The target is subunit IIB of a PTS sugar transporter from Bacillota, part of the bacterial system that phosphorylates sugars as it imports them. The site consists of one helix, its flanking loops and a neighbouring patch.

Target sequence: MAIVGVRIDDRLIHGQVCGYWIPQYKVERILIVDNEVCNDEARKTALKFGCPQSCKLSIFDSTKAADKLIRKIDEGIRVMLLAQGPKPFLELVQKGYHLDEICIGNMSTRQGAKQIKKTVYVTEEDKKDFLELSKLGVKLYLQEKPTDGKEDLVNLL

Starting minibinder, 67 residues: SSEEYKKFLREEVNEAQEEKMRAKENELREIEKKYGGSEKGRKKKEEVRKQMRQLKRDLPKALKELQ

Co-folded model of the target and the binder:
Amino acid sequence: MAIVGVRIDDRLIHGQVCGYWIPQYKVERILIVDNEVCNDEARKTALKFGCPQSCKLSIFDSTKAADKLIRKIDEGIRVMLLAQGPKPFLELVQKGYHLDEICIGNMSTRQGAKQIKKTVYVTEEDKKDFLELSKLGVKLYLQEKPTDGKEDLVNLL
Amino acid sequence: SSEEYKKFLREEVNEAQEEKMRAKENELREIEKKYGGSEKGRKKKEEVRKQMRQLKRDLPKALKELQ
């Protein structure tokens, strides 16, 4: 099993993920790490419907996700990790799961968010989490589409 | 509100359905272009049509859960 992608996209499965990234990486399972969506049955219904038929979907909080990932329960399949922001990934790393890099796709504007790219807005809390991830050795880059060049996130924070 | 949130989710589901159906229609065209009326082509198209029928069956169930 390989983690074939680790991506932040606040729309999760919709949009770019379905059109570009799932086909590009031949993703067999998406693992969404989110401490609120895992308890939101309506959001889960929409996400499950939006997921391509060829792709399995798991939605866990960071604790369960860390346990499953460390135990390598998805051995032999192509897995993409997906979150709405940096906090769930920071929690995975803090719980002992190693991440090499995170691709930042979309982060919509929210109260207190500052625009750092056309489609990426970050709050002070997001910035703190990104900087902590970088301090822990995680490479952070912006890439909207697979054909785009990678841009270092930290230099823009 | 909760009603506005569920409306948003239903809109997302409908958009996803439209995108999936369009992708399946493109698959059928590519199969016809590559294989034509061969037995292999007919088999591949039938599998895609089966998937399309499943998508149509799944849609109202998903929308009902978002009411």

The binder lays two helices against the target helix bearing Ala42, Arg43, Thr45, Ala46 and Phe49. The target's Asp40 and Gln53 lie in the flanking loops, and its Arg11 and Gly19 in the neighbouring patch. All structures and binding changes here come from a computational model, not from measurement. Each variant is compared with the parent sequence, the best design up to that point, and every substitution is in the binder.

## Variant 1: position 17

With Gln17→Leu installed, the binder is predicted to be equivalent to the starting design. Both side chains pack from the first helix against the target's Phe49, while binder Leu9 loses touch with the target's Ala46. Extra hydrophobicity here brings no evident gain.

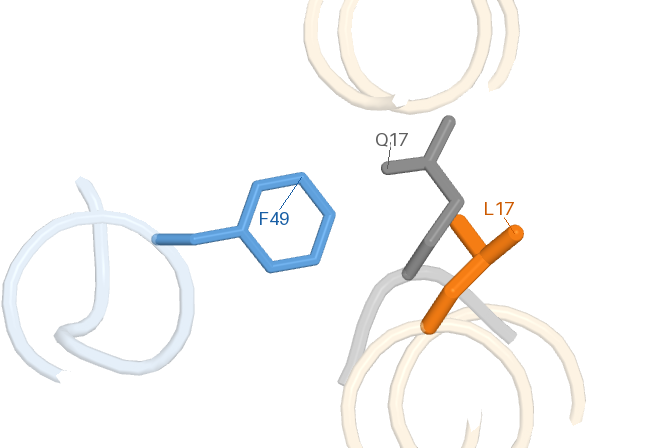
Gln17→Leu beside the target's Phe49, with the old side chain gray, the new one orange and target residues blue. Here and below, any dashes link polar atoms that lie close in one sampled model; the text counts only contacts that most of the models share.

## Variant 2: positions 2 and 51

The Ser2→Leu/Gln51→Leu variant's modelled engagement with the target intensifies. Position 2 makes no lasting contact either way. On the second helix, Gln51 only grazes the target's Gln53, whereas Leu51 packs against it and forms a backbone hydrogen bond; binder Gln54 also gains a hydrogen bond to it. This suggests a better fit against the loop, though neither substitution is tested alone. Both enter the parent sequence.

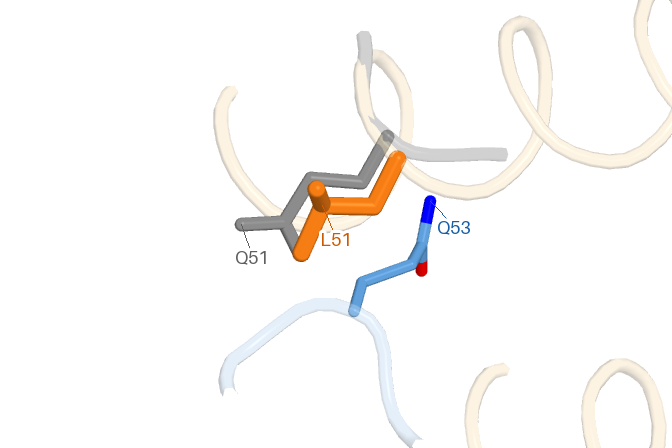
Gln51→Leu with the target's Gln53.

## Variant 3: position 65

The Glu65→Ala variant is predicted to bind about as well as the parent. Glu65, near the end of the second helix, packs against and hydrogen-bonds to the target's Thr45, which alanine hardly reaches. Such a bond may be worth little because water can replace it. Glu65 stays.

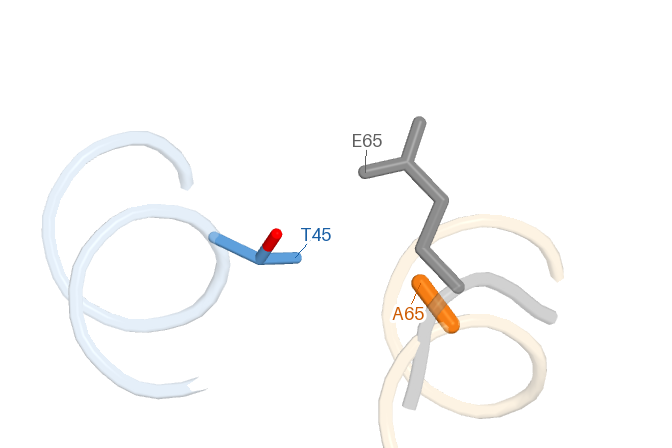
Glu65→Ala with the target's Thr45.

## Variant 4: position 13

The Val13→Phe variant, set against the parent, is a far weaker binder in the model. Val13 sits on the first helix against the target's Ala46 and Phe49. With phenylalanine, no reliable bound arrangement emerges, plausibly because the ring is too large for the space.

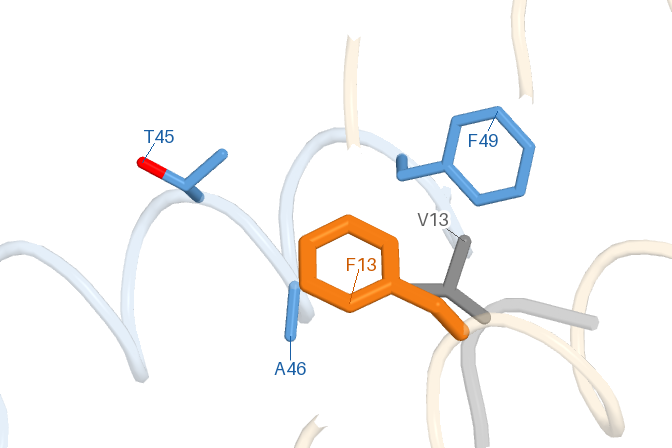
Val13→Phe with the target's Thr45, Ala46 and Phe49.

## Variant 5: position 19

Adding Glu19→Phe is expected to make binding tighter. The glutamate, on the first helix, has no stable partner, but the ring packs on the target's Cys18 and Gly19. Binder Tyr5 also gains contact with the target's Arg43. Glycine leaves backbone exposed, which probably offers a flat ring somewhere to rest. Phe19 is carried forward.

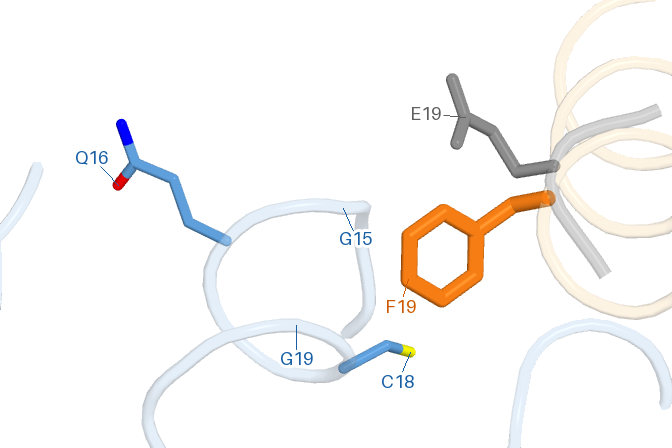
Glu19→Phe with the target's Gly15, Gln16, Cys18 and Gly19.

## Variant 6: position 59

Per the model, binding after Leu59→Val moves sharply downward. Both residues touch the target's Phe49 from the second helix, but binder Leu51 and Leu55 lose their packing on the target's Gln53, and Leu55 now meets Phe49. The shorter side chain may make the helix settle differently to reach the ring.

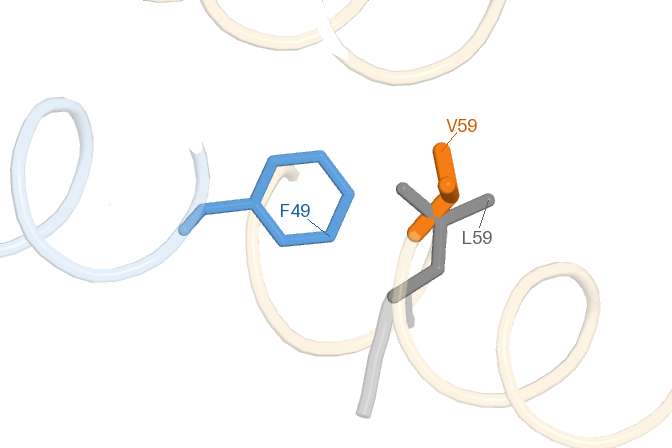
Leu59→Val with the target's Phe49.

## Variant 7: position 12

With Glu12→Lys installed, the binder is predicted to match the parent. The first helix loses its salt bridges from Glu12 and Glu15 to the target's Arg11, and binder Tyr5 leaves the target's Arg43. Tolerance of a charge reversal suggests these ion pairs contribute little. Glu12 remains.

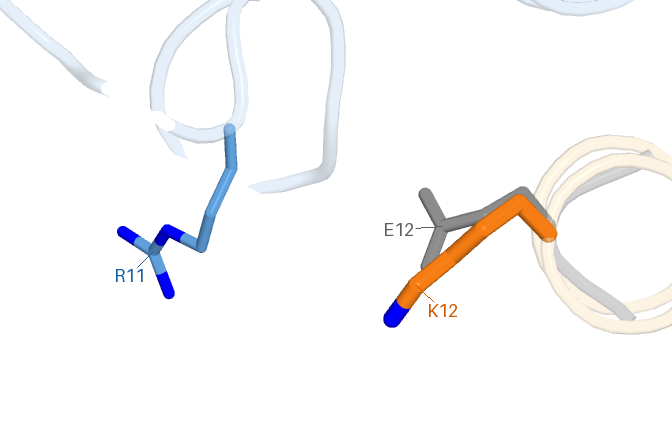
Glu12→Lys with the target's Arg11.

## Variant 8: position 62

The Ala62→Met variant's computed engagement with the target fades. Alanine packs on the target's Phe49, and methionine reaches Thr45 as well. However, binder Leu51 and Leu55 come off the target's Gln53, and binder Glu65 loses its hydrogen bond to Thr45. The added bulk may wedge the second helix away.

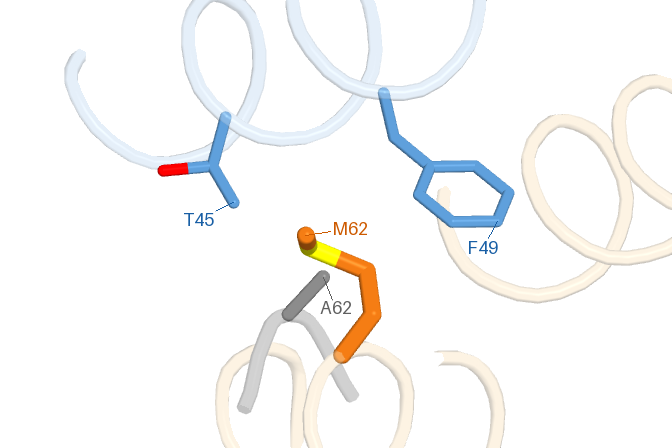
Ala62→Met with the target's Thr45 and Phe49.

## Variant 9: position 65

The Glu65→Ala variant, now on the parent containing Phe19, is predicted to bind about equally well. Again the hydrogen bond and most of the contact with the target's Thr45 disappear at no apparent cost. The parent is unchanged.

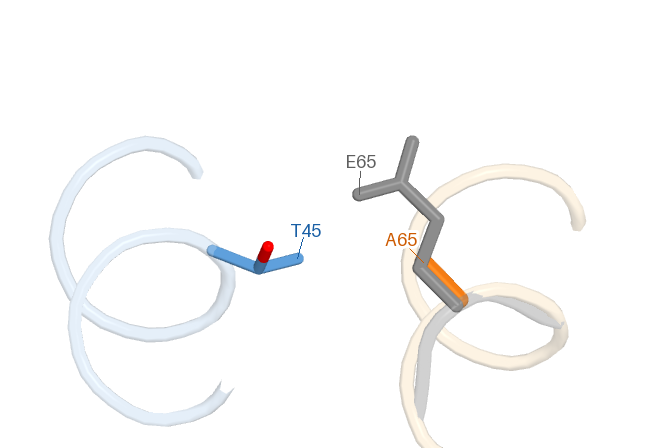
Glu65→Ala beside the target's Thr45.

## Variant 10: position 12

The Glu12→Gln variant, set against the parent, is an equivalent binder in the model. Neutral glutamine gives up the salt bridge to the target's Arg11 and finds no steady replacement. Negative, positive and neutral residues thus fare alike here, and Glu12 is retained.

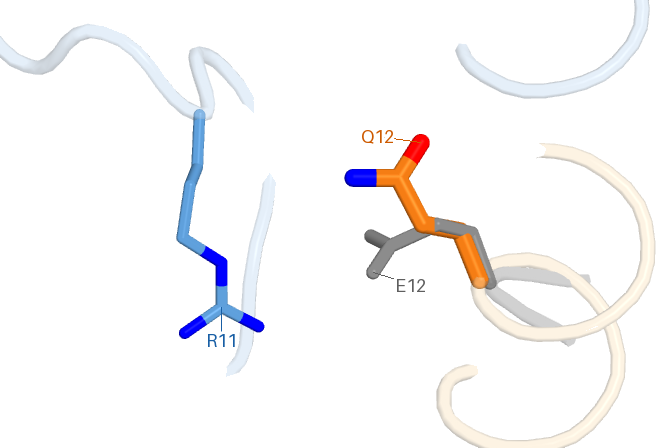
Glu12→Gln with the target's Arg11.

## Variant 11: positions 9 and 55

Adding Leu9→Tyr/Leu55→His is expected to make binding much weaker. In the parent, Leu9 packs on the target's Ala42, Arg43 and Ala46, and Leu55 on its Gln53. The variant cannot be placed on the target with confidence. Rigid, more polar rings may suit these spots poorly, but either substitution, or both, could be responsible.

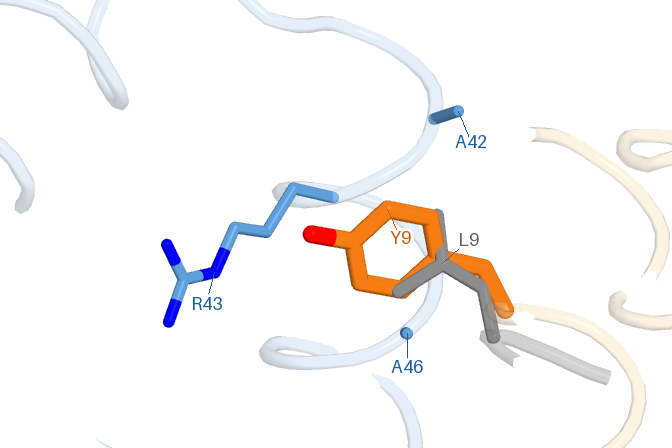
Leu9→Tyr with the target's Ala42, Arg43 and Ala46.

## Variant 12: position 20

Per the model, binding after Lys20→Gln moves upward. From the first helix, lysine hydrogen-bonds to the backbone of the target's Phe49 and Cys51. Glutamine keeps only the Phe49 bond, and binder Tyr5 loses its packing on the target's Arg43. The contacts do not explain the gain, though a neutral amide may be cheaper to shield from water than a charge. Gln20 joins the parent sequence.

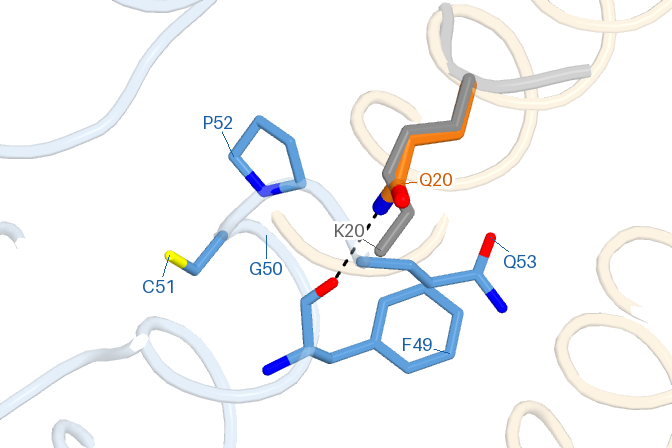
Lys20→Gln with the target's Phe49, Gly50, Cys51, Pro52 and Gln53.

## Variant 13: position 59

With Leu59→Tyr installed, the binder is predicted to be superior. Tyrosine still packs on the target's Phe49, now joined by binder Leu55, and binder Tyr5 regains the target's Arg43. The order valine, leucine, tyrosine suggests that a larger side chain covers Phe49 better from here. Tyr59 is kept.

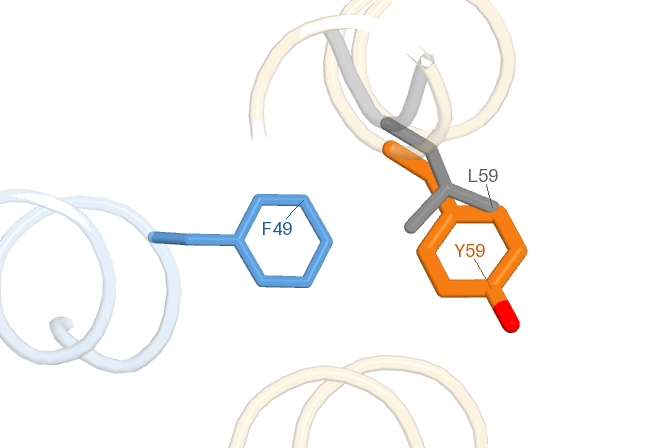
Leu59→Tyr with the target's Phe49.

## Variant 14: position 39

The Glu39→Arg variant's modelled engagement remains steady. This second-helix position lies away from the target with either side chain, which probably explains why its charge matters little. Glu39 stays.

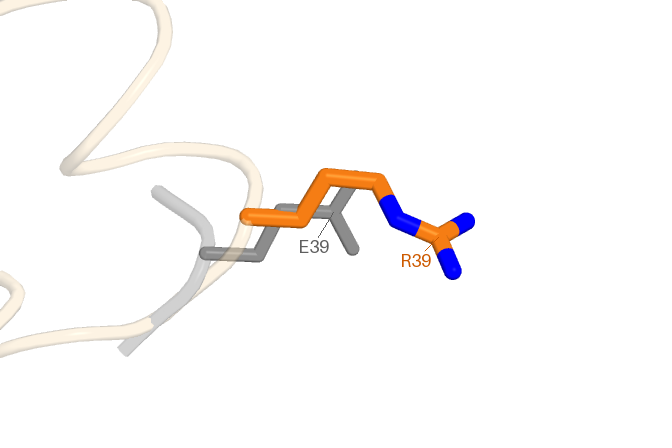
Glu39→Arg, with no target residue close enough to be drawn.

## Variant 15: position 66

The Leu66→Ser variant is predicted to bind far worse. Leu66 rests the end of the second helix on the target's Ala42 and Thr45, and with serine no dependable complex is found. A small polar side chain presumably cannot replace this nonpolar packing.

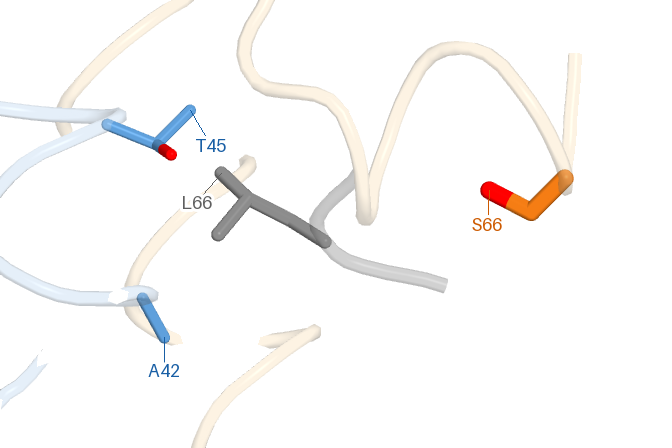
Leu66→Ser laid onto the parent's pose, with the target's Ala42 and Thr45.

## Variant 16: positions 58 and 59

The Asp58→Trp/Tyr59→Leu variant, set against the parent, is a much weaker binder in the model. Both positions still touch the target's Phe49, and tryptophan also reaches its Gln53, so the contacts alone do not explain the drop. Undoing the favourable tyrosine probably contributes; the tryptophan's own effect is not isolated.

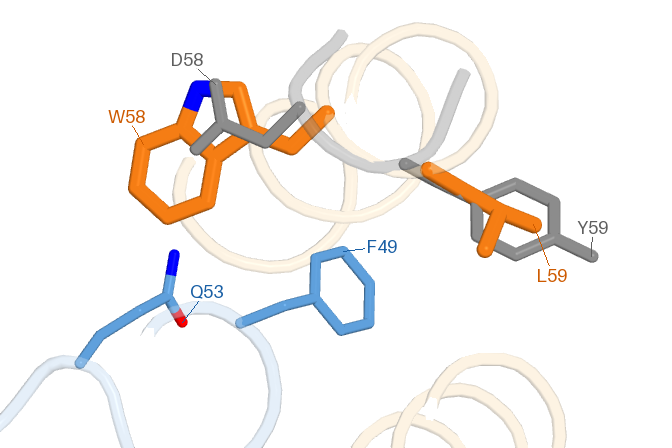
Asp58→Trp/Tyr59→Leu with the target's Phe49 and Gln53.

## Variant 17: position 22

Adding Arg22→Ala is expected to make binding no different. Neither residue holds a contact from this first-helix position. Binder Phe19 loses its packing on the target's Gly19, so that particular contact seems dispensable. Arg22 remains.

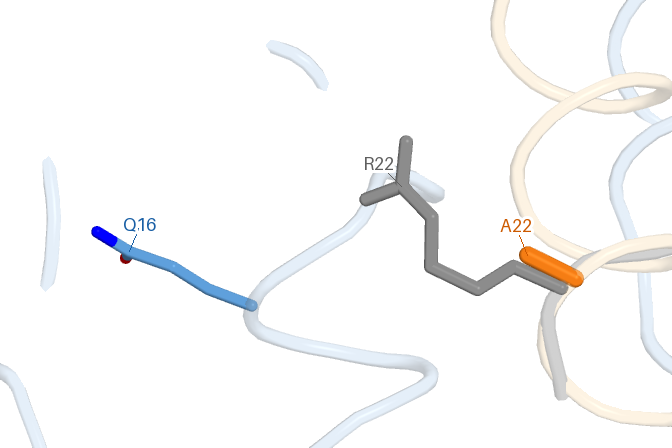
Arg22→Ala with the target's Gln16.

## Variant 18: position 25

Per the model, binding after Glu25→Arg moves neither up nor down. This first-helix position makes no lasting target contact with either charge, and the parent keeps Glu25.

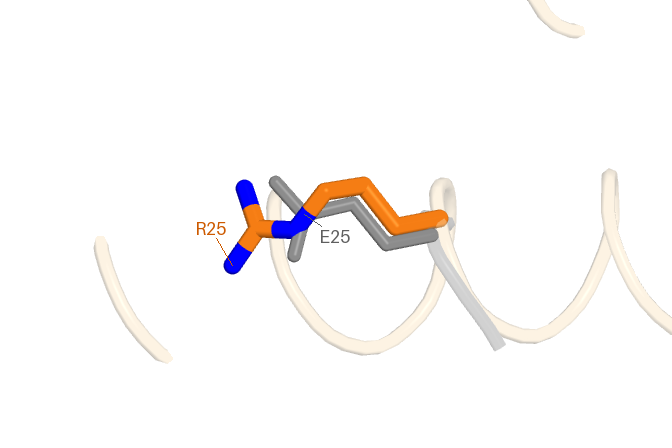
Glu25→Arg, with no target residue near enough to be drawn.

## Variant 19: position 65

With Glu65→Asp installed, the binder is predicted to be equivalent. The shorter acid only brushes the target's Thr45 and loses the hydrogen bond, with as little effect as alanine. Glu65 is retained.

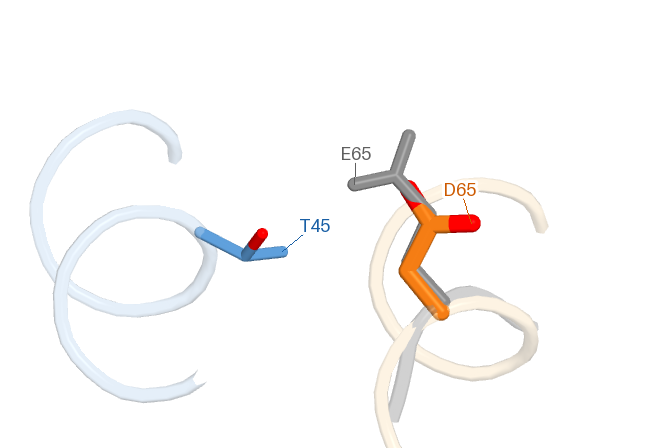
Glu65→Asp with the target's Thr45.

## What this target wants

The best design is variant 13, carrying Ser2→Leu/Glu19→Phe/Lys20→Gln/Gln51→Leu/Leu59→Tyr. It is predicted to bind far better than the starting design, with a confidently modelled interface.

Final sequence: SLEEYKKFLREEVNEAQEFQMRAKENELREIEKKYGGSEKGRKKKEEVRKLMRQLKRDYPKALKELQ

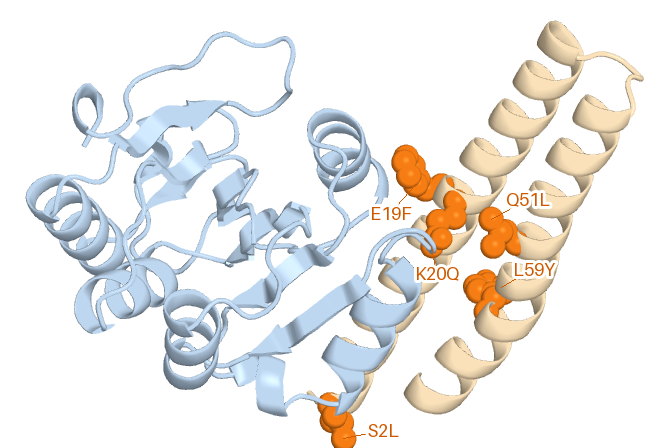
The final complex, with the target pale blue, the binder pale orange and side chains that differ from the start as orange spheres.

The predictions favour close, largely nonpolar packing around the target's Phe49 and along its helix. Size matters by position: the binder does best with compact Val13 and Ala62, a large aromatic residue at 59, and Leu66 against the target's Ala42 and Thr45. Leu9 and Leu55 are worth preserving, although they are only tested together.

Around this core, the model favours phenylalanine at binder position 19, near the target's Gly19, and neutral glutamine at 20, bonded to the target's backbone. Leu51 beside the target's Gln53 is favoured in combination with Leu2.

The predictions argue against bulk at binder positions 13 and 62, and against shrinking 59 or putting a small polar residue at 66. They are largely indifferent to the salt bridges with the target's Arg11, the hydrogen bond to its Thr45, and the substitutions tried at binder positions 17, 22, 25 and 39.